Antibody Fv edits against an HTH HARE-type domain-containing protein

The target was an HTH HARE-type domain-containing protein from Bilateria, possibly a single domain of it.

Target sequence: MKDKQKRKKERTWAEAARMVLENFSDAPMTPKQILHVIQTKGLKEMSGTAPLACLVTMLHSQVRGDRVKNSIFFKLPGRMSLFTLKVLHSEIGLPSAAGR

Starting Fv, numbered sequentially along each chain: VH: EVQLVESGGGLVQPGGSLRLSCAASGFTFSDSDMNWVRQAPGKGLEWVGQIEMKVAGGTTHYAESVKGRFTISRDDSKNSLYLQMNSLKTEDTAVYYCARSDFLGDGIRYWGQGTTVTVSS VL: DIVMTQTPLSLSVTPGQPASISCKSSQSFLYKTLSSLVNWVLQKPGQSPQRLIYEASKRDSGVPDRFSGSGSGTDFTLKISRVEAEDVGVYYCMQELYTATFGQGTKLEIK

The two are predicted to dock like this:
């Protein structure tokens, strides 16, 4: 019942990704993994023609440039596109092997 | 059908420079992370570096052995990947492969045929 | 960088017999999802490399089911249930977390 109502409110990609990272995983996730949960849990309507590209674009826009300060998202360093929330990142800790 | 065709290899002296190219077709090049991987004669595979797709910021990553000497670039309008190699050393002698990371999967999946670079005095 | 160590470095196998190749990473991955970034690559004589296994255990399209991958954490294994003549070549494990690194390679020969 409540999920139908929230779907009617046309949840943004950022809100859907936040819900996944906060509620459905205890580890950083790739955009593909995040999208899979969004789809299986019905967290956002798939009205567009490239949901993965939309999600990828949104996530990277939140972790680059001037938006980094105000974003809730954090991208782990390295070539792998793994995302988490800033609040969860401080609780999880960084991989020590990355040579940061 | 994914195709990656490297070119620009050849003989060069130590301290010299060389630019490799990779022509890509059969996929949306701008949505792919692209890699260079090399193999010295009789040796194993060594990852050289990666350039991310444009929406990810086009960020580059390099193996420590080439950092500061090699530069990866891309031209999405030409479906082309480049490797600029400067200050070449004899240990840079190898077959250089262009490789595509699968956008929907994880990691390097598609490989070109390779181009040979020989660094010899 | 994360070092990937393969054993054995050379393997001679009678056709129809099984083969097993071990790969160990120098560092433990901190997150469960990161251990799935291990791939297995085969380079047949005179050919470009080809991926066989991704995400530690998933076969690429067209790869025979006699190839299987397993493992997590620091320990990964590639198995061939029945080796065939076409399986000769060098097998590499690789990881792609922060940089990409390959194991030293395991040369498989038919005896």
């Amino acid at each position: 019942m409540k999920d139908k109502q929230k779907r009617k409110k046309e949840r943004t990609w950022a809100e859907a990704a936040r819900m996944v990272l906060e509620n459905f995983s205890d580890a950083p996730m790739t955009p593909k993994q995040i999208l899979h949960v969004i789809q299986t849990k019905g967290l956002k309507e798939m009205s567009g023609t490239a949901p993965l590209a939309c999600l990828v674009t949104m996530l990277h826009s939140q972790v680059r440039g001037d938006r980094v300060k105000n974003s809730i998202f954090f991208k782990l360093p390295g070539r792998m596109s793994l995302f988490t929330l800033k609040v969860l990142h401080s609780e999880i800790g960084l991989p020590s092997a990355a040579g940061r | 059908e994914v195709q990656l065709v490297e070119s620009g290899g050849g003989l060069v002296q130590p301290g010299g420079s060389l630019r490799l190219s990779c022509a890509a077709s059969g996929f949306t090049f701008s949505d792919s992370d692209m890699n260079w991987v090399r193999q010295a004669p009789g040796k194993g595979l060594e990852w050289v570096g990666q350039i991310e797709m444009k929406v990810a910021g086009g960020t580059t990553h390099y193996a420590e052995s080439v950092k500061g000497r090699f530069t990866i670039s891309r031209d999405d309008s030409k479906n082309s990947l480049y490797l600029q190699m400067n200050s070449l050393k004899t240990e840079d002698t190898a077959v250089y492969y262009c490789a595509r990371s699968d956008f929907l999967g994880d990691g390097i999946r598609y490989w070109g045929q390779g181009t040979t670079v020989t660094v010899s005095s | 960088d994360i070092v990937m160590t393969q054993t054995p470095l050379s393997l001679s196998v009678t056709p129809g017999q099984p083969a097993s190749i071990s790969c160990k990473s120098s560092q433990s991955f901190l997150y469960k999802t990161l251990s799935s970034l291990v791939n297995w690559v085969l380079q047949k004589p005179g050919q470009s490399p080809q991926r066989l296994i991704y995400e530690a255990s998933k076969r690429d399209s067209g790869v025979p089911d006699r190839f299987s991958g397993s493992g997590s954490g620091t320990d990964f294994t590639l198995k061939i249930s029945r080796v065939e003549a076409e399986d000769v070549g060098v097998y590499y494990c690789m990881q792609e977390l922060y940089t990409a690194t390959f194991g030293q390679g395991t040369k498989l020969e038919i005896k």

All structures and outcomes came from comparing computed models of the complex, and none was measured.

Round 1. The light-chain edit T99Y replaced a CDR-L3 threonine that only grazed target Arg79. The result was a predicted loss, and the starting design remained the baseline. The variant could not be placed reliably on the target, so no contacts were available to explain the loss.

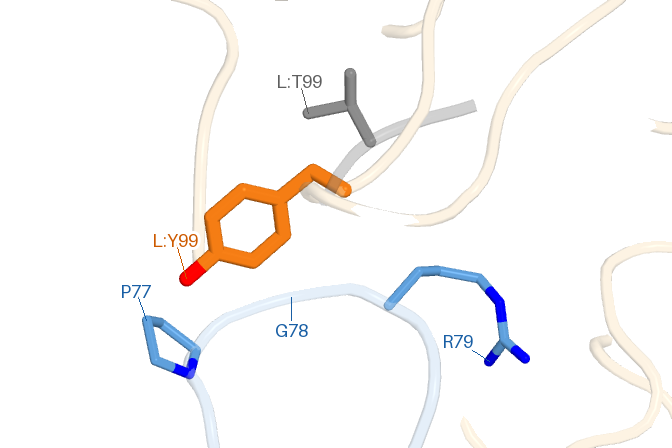
Light-chain T99Y beside target Pro77, Gly78 and Arg79, with the old side chain gray, the new one orange and target residues blue. Each close-up shows one of several predicted models, with close polar atoms joined by dashes; the text goes by what most predictions agree on, which may be fewer bonds.

Round 2. Heavy-chain G57N was paired with light-chain Y98E. The glycine had brushed target Arg64, while the tyrosine had rested against target Pro77 and Pro95 and shared a backbone hydrogen bond with Arg79. The pair was computed to be unfavorable and was dropped. Its binding geometry was uncertain, but trading an aromatic ring for a carboxylate beside prolines may have sacrificed useful packing.

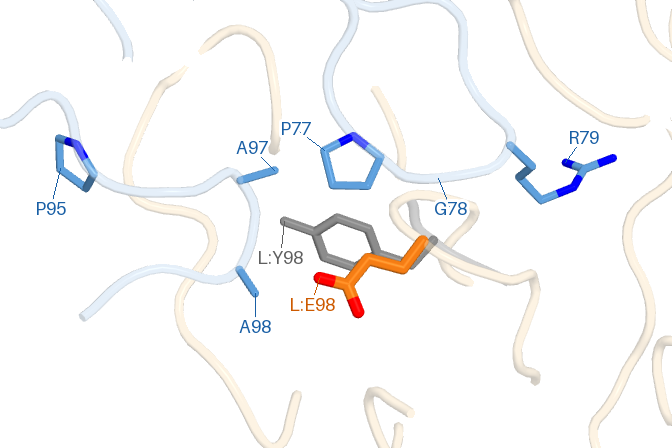
Light-chain Y98E with target Pro77, Arg79 and Pro95.

Round 3. Heavy-chain V55A shortened a valine that skimmed target Thr57, His60 and Arg64, and light-chain L30K replaced a leucine lying against target Pro95. The modelled interaction grew stronger, and both edits entered the baseline. The alanine settled against target Ala53 and Val56, and the lysine against target Gly93. Heavy-chain Asp31 and Met53 reached target Leu52 and Val56, respectively, and light-chain Thr33 met target Ala27, although light-chain Ala100 eased away from target Arg79. A smaller side chain may have let CDR-H2 sit closer, but neither edit was tested alone.

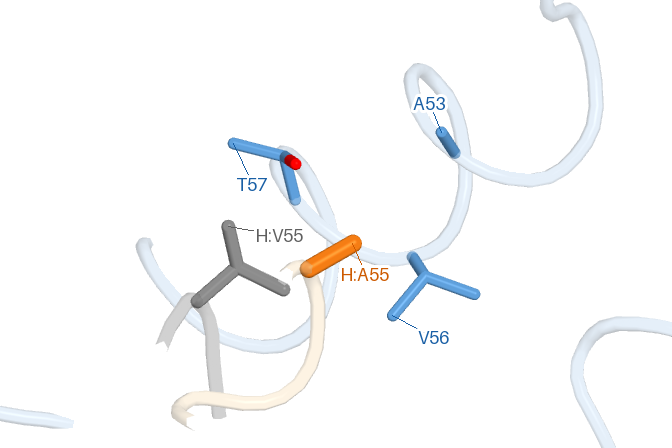
Heavy-chain V55A with target Ala53, Val56 and Thr57.

Round 4. Heavy-chain L104G removed a CDR-H3 side chain that by then had only marginal contact with target Thr30 and Lys32. A predicted gain made this the baseline. The Fv shifted, and the glycine backbone hydrogen-bonded to target Thr30 and the backbone of Lys32. Heavy-chain Glu52 formed a salt bridge with target Lys75, and heavy-chain Phe103 met target Ala53. Heavy-chain Ala55 exchanged its packing for a backbone hydrogen bond to target Arg64. Glycine's small size and flexibility probably let the loop's main chain approach the target.

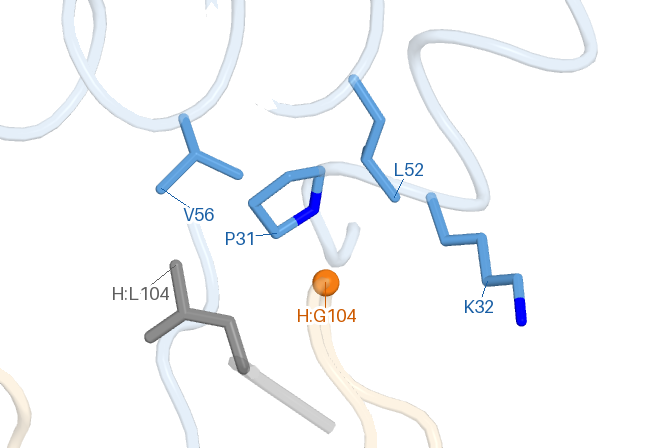
Heavy-chain L104G, with the old binder overlaid on the new pose, near target Pro31, Lys32, Leu52 and Val56.

Round 5. Heavy-chain S101D changed a CDR-H3 serine at the fringe of target Arg79. The edit was computed to be favorable and was kept. The aspartate formed a salt bridge with that arginine, while heavy-chain Gln50 lost a hydrogen bond to it. Pairing a carboxylate with the positive guanidinium group apparently outweighed the lost bond.

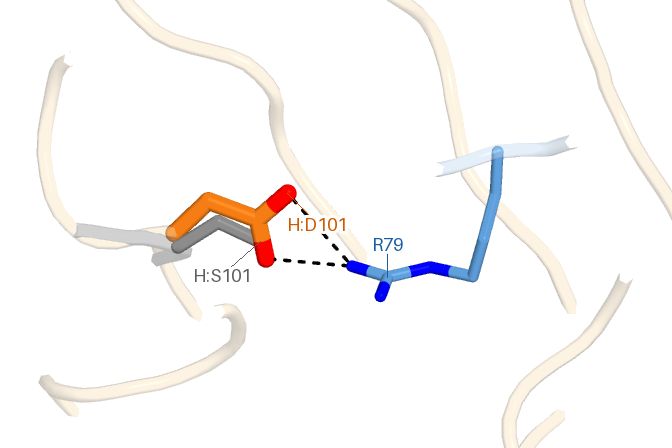
Heavy-chain S101D with target Arg79.

Round 6. Heavy-chain S32Y accompanied light-chain Y31S/A56V. Of the old residues, only light-chain Tyr31 had consistently touched the target, at Ala27 and Ile92. The set brought a predicted gain and was carried forward. Light-chain Ser31 merely skirted target Asp26 and Ala27, and the other new residues made no lasting contact. Nearby, light-chain Thr33 switched its hydrogen bond from the target Pro28 backbone to Asp26, and light-chain Leu34 met target Ala27. Removing the ring may have let CDR-L1 resettle, though the edits' contributions could not be separated.

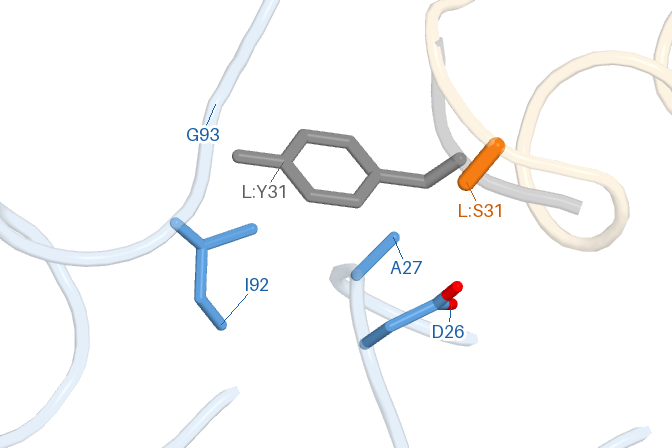
Light-chain Y31S with target Asp26, Ala27 and Ile92.

Round 7. Heavy-chain K54T and light-chain F29V altered residues in faint contact with target Arg64 and Pro95, respectively. The modelled interaction weakened, so the baseline stood. The threonine still grazed target Arg64, but the valine had no stable partner. Light-chain Gln27 lost its hold on target Pro95 and Ser96, and heavy-chain Met53 left target Val56. The original side chains may have supported the loops that positioned these neighbors.

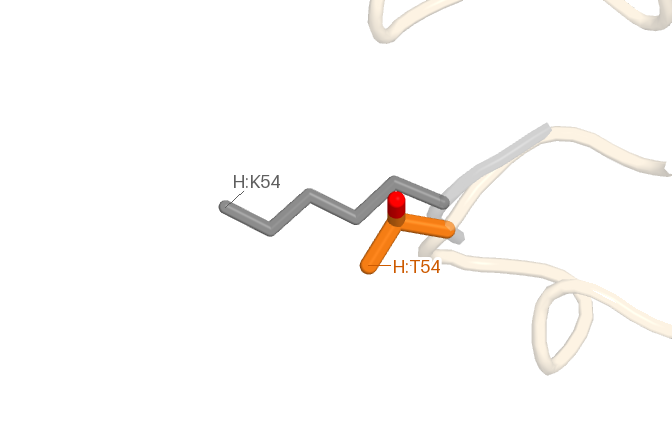
Heavy-chain K54T, with no target residue near enough to be drawn.

Round 8. Heavy-chain N35D replaced an asparagine hydrogen-bonded to target Arg79, and light-chain L37V shortened a leucine seated against target Met80 and Leu82. This combination was set aside after a predicted loss. The aspartate made a salt bridge with target Arg79, but the valine reached only Met80, and light-chain Thr33 lost its backbone bond to target Gln33. Reduced nonpolar contact may have been costly, or another acid may have been excessive around an arginine already paired with heavy-chain Asp101 and light-chain Glu96.

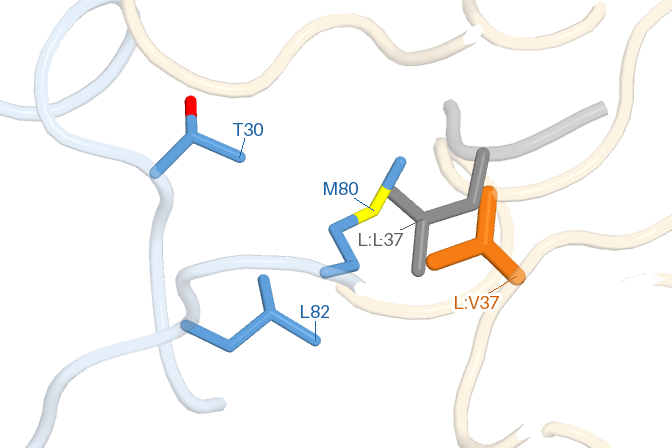
Light-chain L37V with target Thr30, Met80 and Leu82.

Round 9. Light-chain T33S took a methyl group from a residue that touched target Ala27 and Met29 and hydrogen-bonded to Asp26 and Gln33. The prediction was essentially unchanged, and the baseline kept threonine. Serine preserved the backbone bond to target Gln33 and replaced the other contacts with a hydrogen bond to the target Pro28 backbone, apparently an even trade.

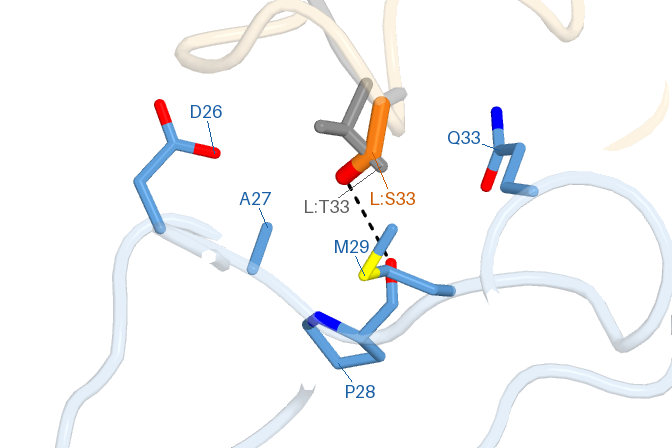
Light-chain T33S with target Asp26, Ala27, Pro28, Met29 and Gln33.

Round 10. Heavy-chain A55L/D101S was combined with light-chain A100V. Heavy-chain Ala55 had bonded through its backbone to target Arg64, and heavy-chain Asp101 had paired with target Arg79, which light-chain Ala100 only brushed. Computed to be unfavorable, the edits were discarded. The leucine added packing with target Thr57 and the valine with target Arg79. The serine offered that arginine only a hydrogen bond, however, and heavy-chain Asn35 lost its own. The extra packing probably could not repay the disrupted polar network.

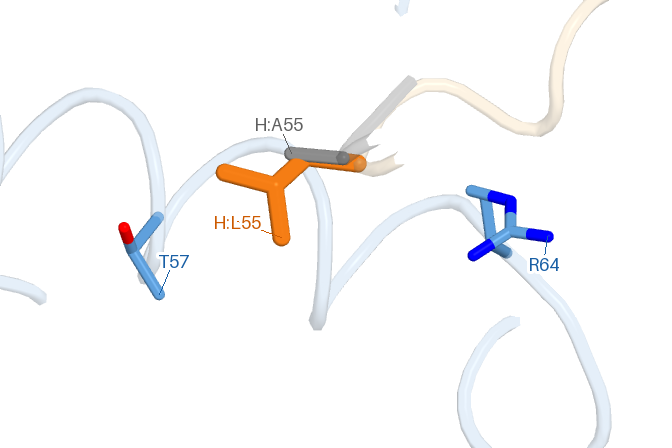
Heavy-chain A55L with target Thr57 and Arg64.

Round 11. Heavy-chain A55R/A56L enlarged adjacent CDR-H2 alanines, the first bonded through its backbone to target Arg64 and the second lying against target His60. The modelled interaction became weaker, and both alanines stayed. Those contacts survived in the variant, and the new arginine hydrogen-bonded to target Thr57, but heavy-chain Met53 parted from target Val56. Added bulk, or positive charge near target Arg64, may have disturbed the loop's fit.

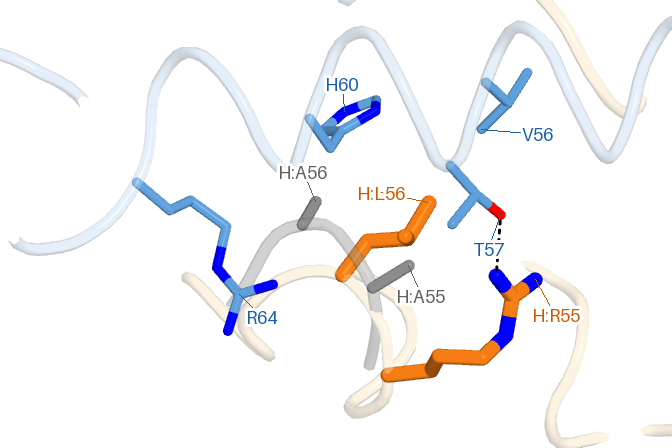
Heavy-chain A55R/A56L with target Val56, Thr57, His60 and Arg64.

Round 12. Heavy-chain D101S/G104L restored the starting residues at the salt bridge to target Arg79 and the backbone bond to target Lys32. A large predicted loss followed, leaving the baseline in place. Both interactions vanished. Although the leucine lay against target Leu52, Ala53 and Val56, heavy-chain Met53, Ala55 and Phe103 lost contacts with target Val56, Arg64 and Ala53, respectively. The leucine seemed to gain its place at the expense of other binder residues, compounding the missing charge pair.

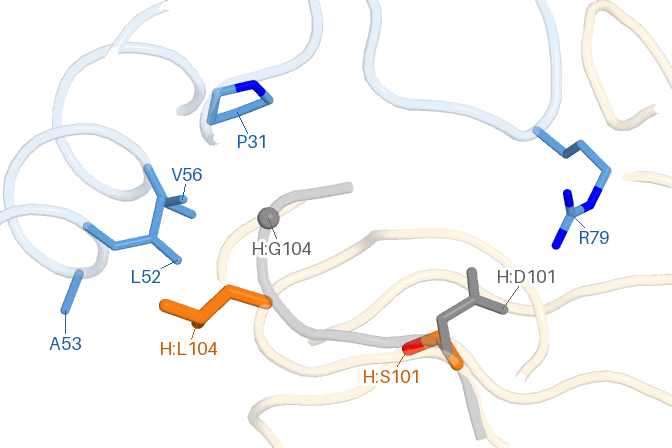
Heavy-chain D101S/G104L with target Leu52, Ala53, Val56 and Arg79.

Round 13. Light-chain L97I moved the branch point of a side chain resting against target Pro95. The edit was computed to be about neutral and was not adopted. Isoleucine only skimmed target Met80 and Leu82, but light-chain Ser31 and Lys32 picked up contacts with target Asp26, and the light-chain Glu96 backbone bonded to target Arg79. These adjustments may have offset the lost packing.

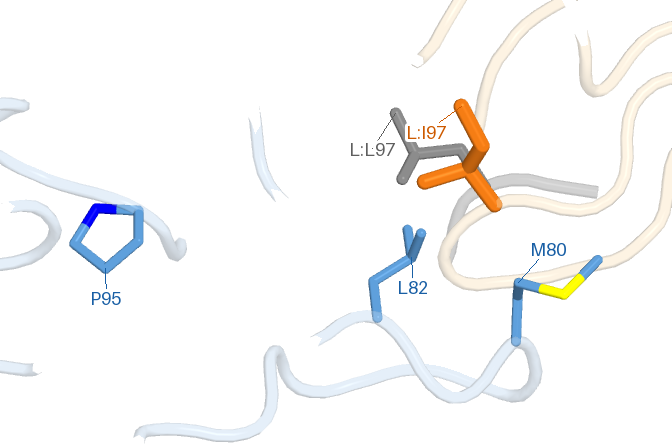
Light-chain L97I with target Met80, Leu82 and Pro95.

Round 14. Heavy-chain G58Y/D101S/I108M changed a glycine without a regular target partner, the aspartate paired with target Arg79, and an isoleucine at that arginine's edge. The outcome was a predicted loss, and none was retained. The tyrosine found no lasting contact, and the serine and methionine only grazed the arginine. Losing that charge pair was the likeliest cause, despite a new salt bridge from heavy-chain Asp102 to target Lys32.

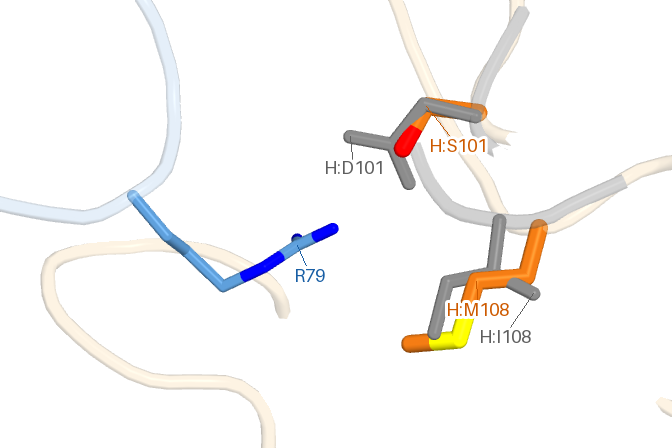
Heavy-chain D101S/I108M with target Arg79.

Round 15. Heavy-chain D33P/D102P came with light-chain L34N. The aspartates had lightly touched target Arg79 and Lys32, respectively, and the leucine had leaned against target Ala27. The modelled interaction became far weaker, and the baseline held. None of the new residues engaged the target consistently, and light-chain Gln27 and Tyr98 lost hydrogen bonds to the target backbone at Ser96 and Pro95. Proline restricts backbone geometry and may have distorted the heavy-chain loops, while asparagine removed a nonpolar surface.

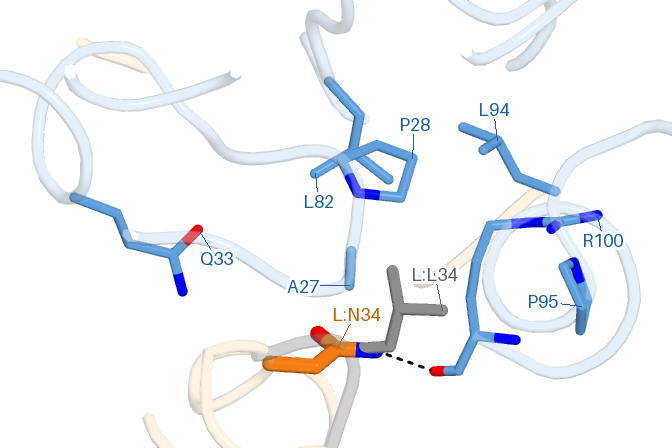
Light-chain L34N with target Ala27, Pro28, Gln33, Leu82 and Pro95.

Round 16. Heavy-chain D101T/F103V replaced the aspartate paired with target Arg79 and the ring covering target Leu52, Ala53 and Val56. The pair was computed to be strongly unfavorable and was rejected. Threonine scarcely reached the arginine, and valine contacted only target Leu52. The loss probably reflected giving up both a salt bridge and much of the cover on a hydrophobic patch.

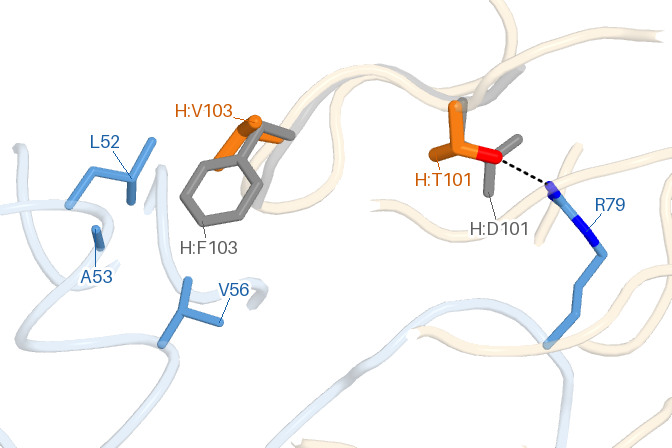
Heavy-chain D101T/F103V with target Leu52, Ala53, Val56 and Arg79.

The best design was the baseline set in round 6, carrying heavy-chain S32Y/V55A/S101D/L104G and light-chain L30K/Y31S/A56V. It showed a large predicted gain over the start, with a confidently modelled interface.

Final Fv: VH: EVQLVESGGGLVQPGGSLRLSCAASGFTFSDYDMNWVRQAPGKGLEWVGQIEMKAAGGTTHYAESVKGRFTISRDDSKNSLYLQMNSLKTEDTAVYYCARDDFGGDGIRYWGQGTTVTVSS VL: DIVMTQTPLSLSVTPGQPASISCKSSQSFKSKTLSSLVNWVLQKPGQSPQRLIYEVSKRDSGVPDRFSGSGSGTDFTLKISRVEAEDVGVYYCMQELYTATFGQGTKLEIK

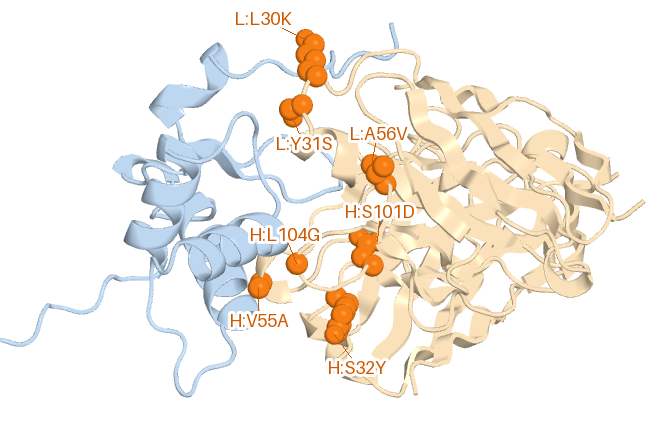
The final complex, with the target pale blue, the binder pale orange and side chains that differ from the start as orange spheres.

The predictions favored an acid at heavy-chain position 101 to pair with target Arg79. Around that arginine, light-chain Glu96 supplied further negative charge, heavy-chain Asn35 a hydrogen bond, and heavy-chain Trp47, Gln50 and His61 packing. They also favored glycine at heavy-chain 104, whose backbone met that of target Lys32, itself paired with heavy-chain Asp106. The preferences at heavy-chain 101 and 104 were each supported by a single-edit round.

Combined edits suggested, less directly, a large hydrophobic side chain at heavy-chain 103 over target Leu52, Ala53 and Val56, and small residues at heavy-chain 55 and 56 beside target Arg64 and His60. They likewise favored keeping light-chain Leu37 against target Met80 and Leu82, and light-chain Tyr98 along target Pro95 to Ala97. Light-chain 33 and 97 tolerated conservative replacements.

The models disfavored variants that neutralized heavy-chain 101, added bulk at heavy-chain 55, 56 or 104, shortened the main hydrophobic side chains, or carried prolines at heavy-chain 33 and 102. An added salt bridge or packing contact did not ensure a predicted gain when established contacts were lost along with it.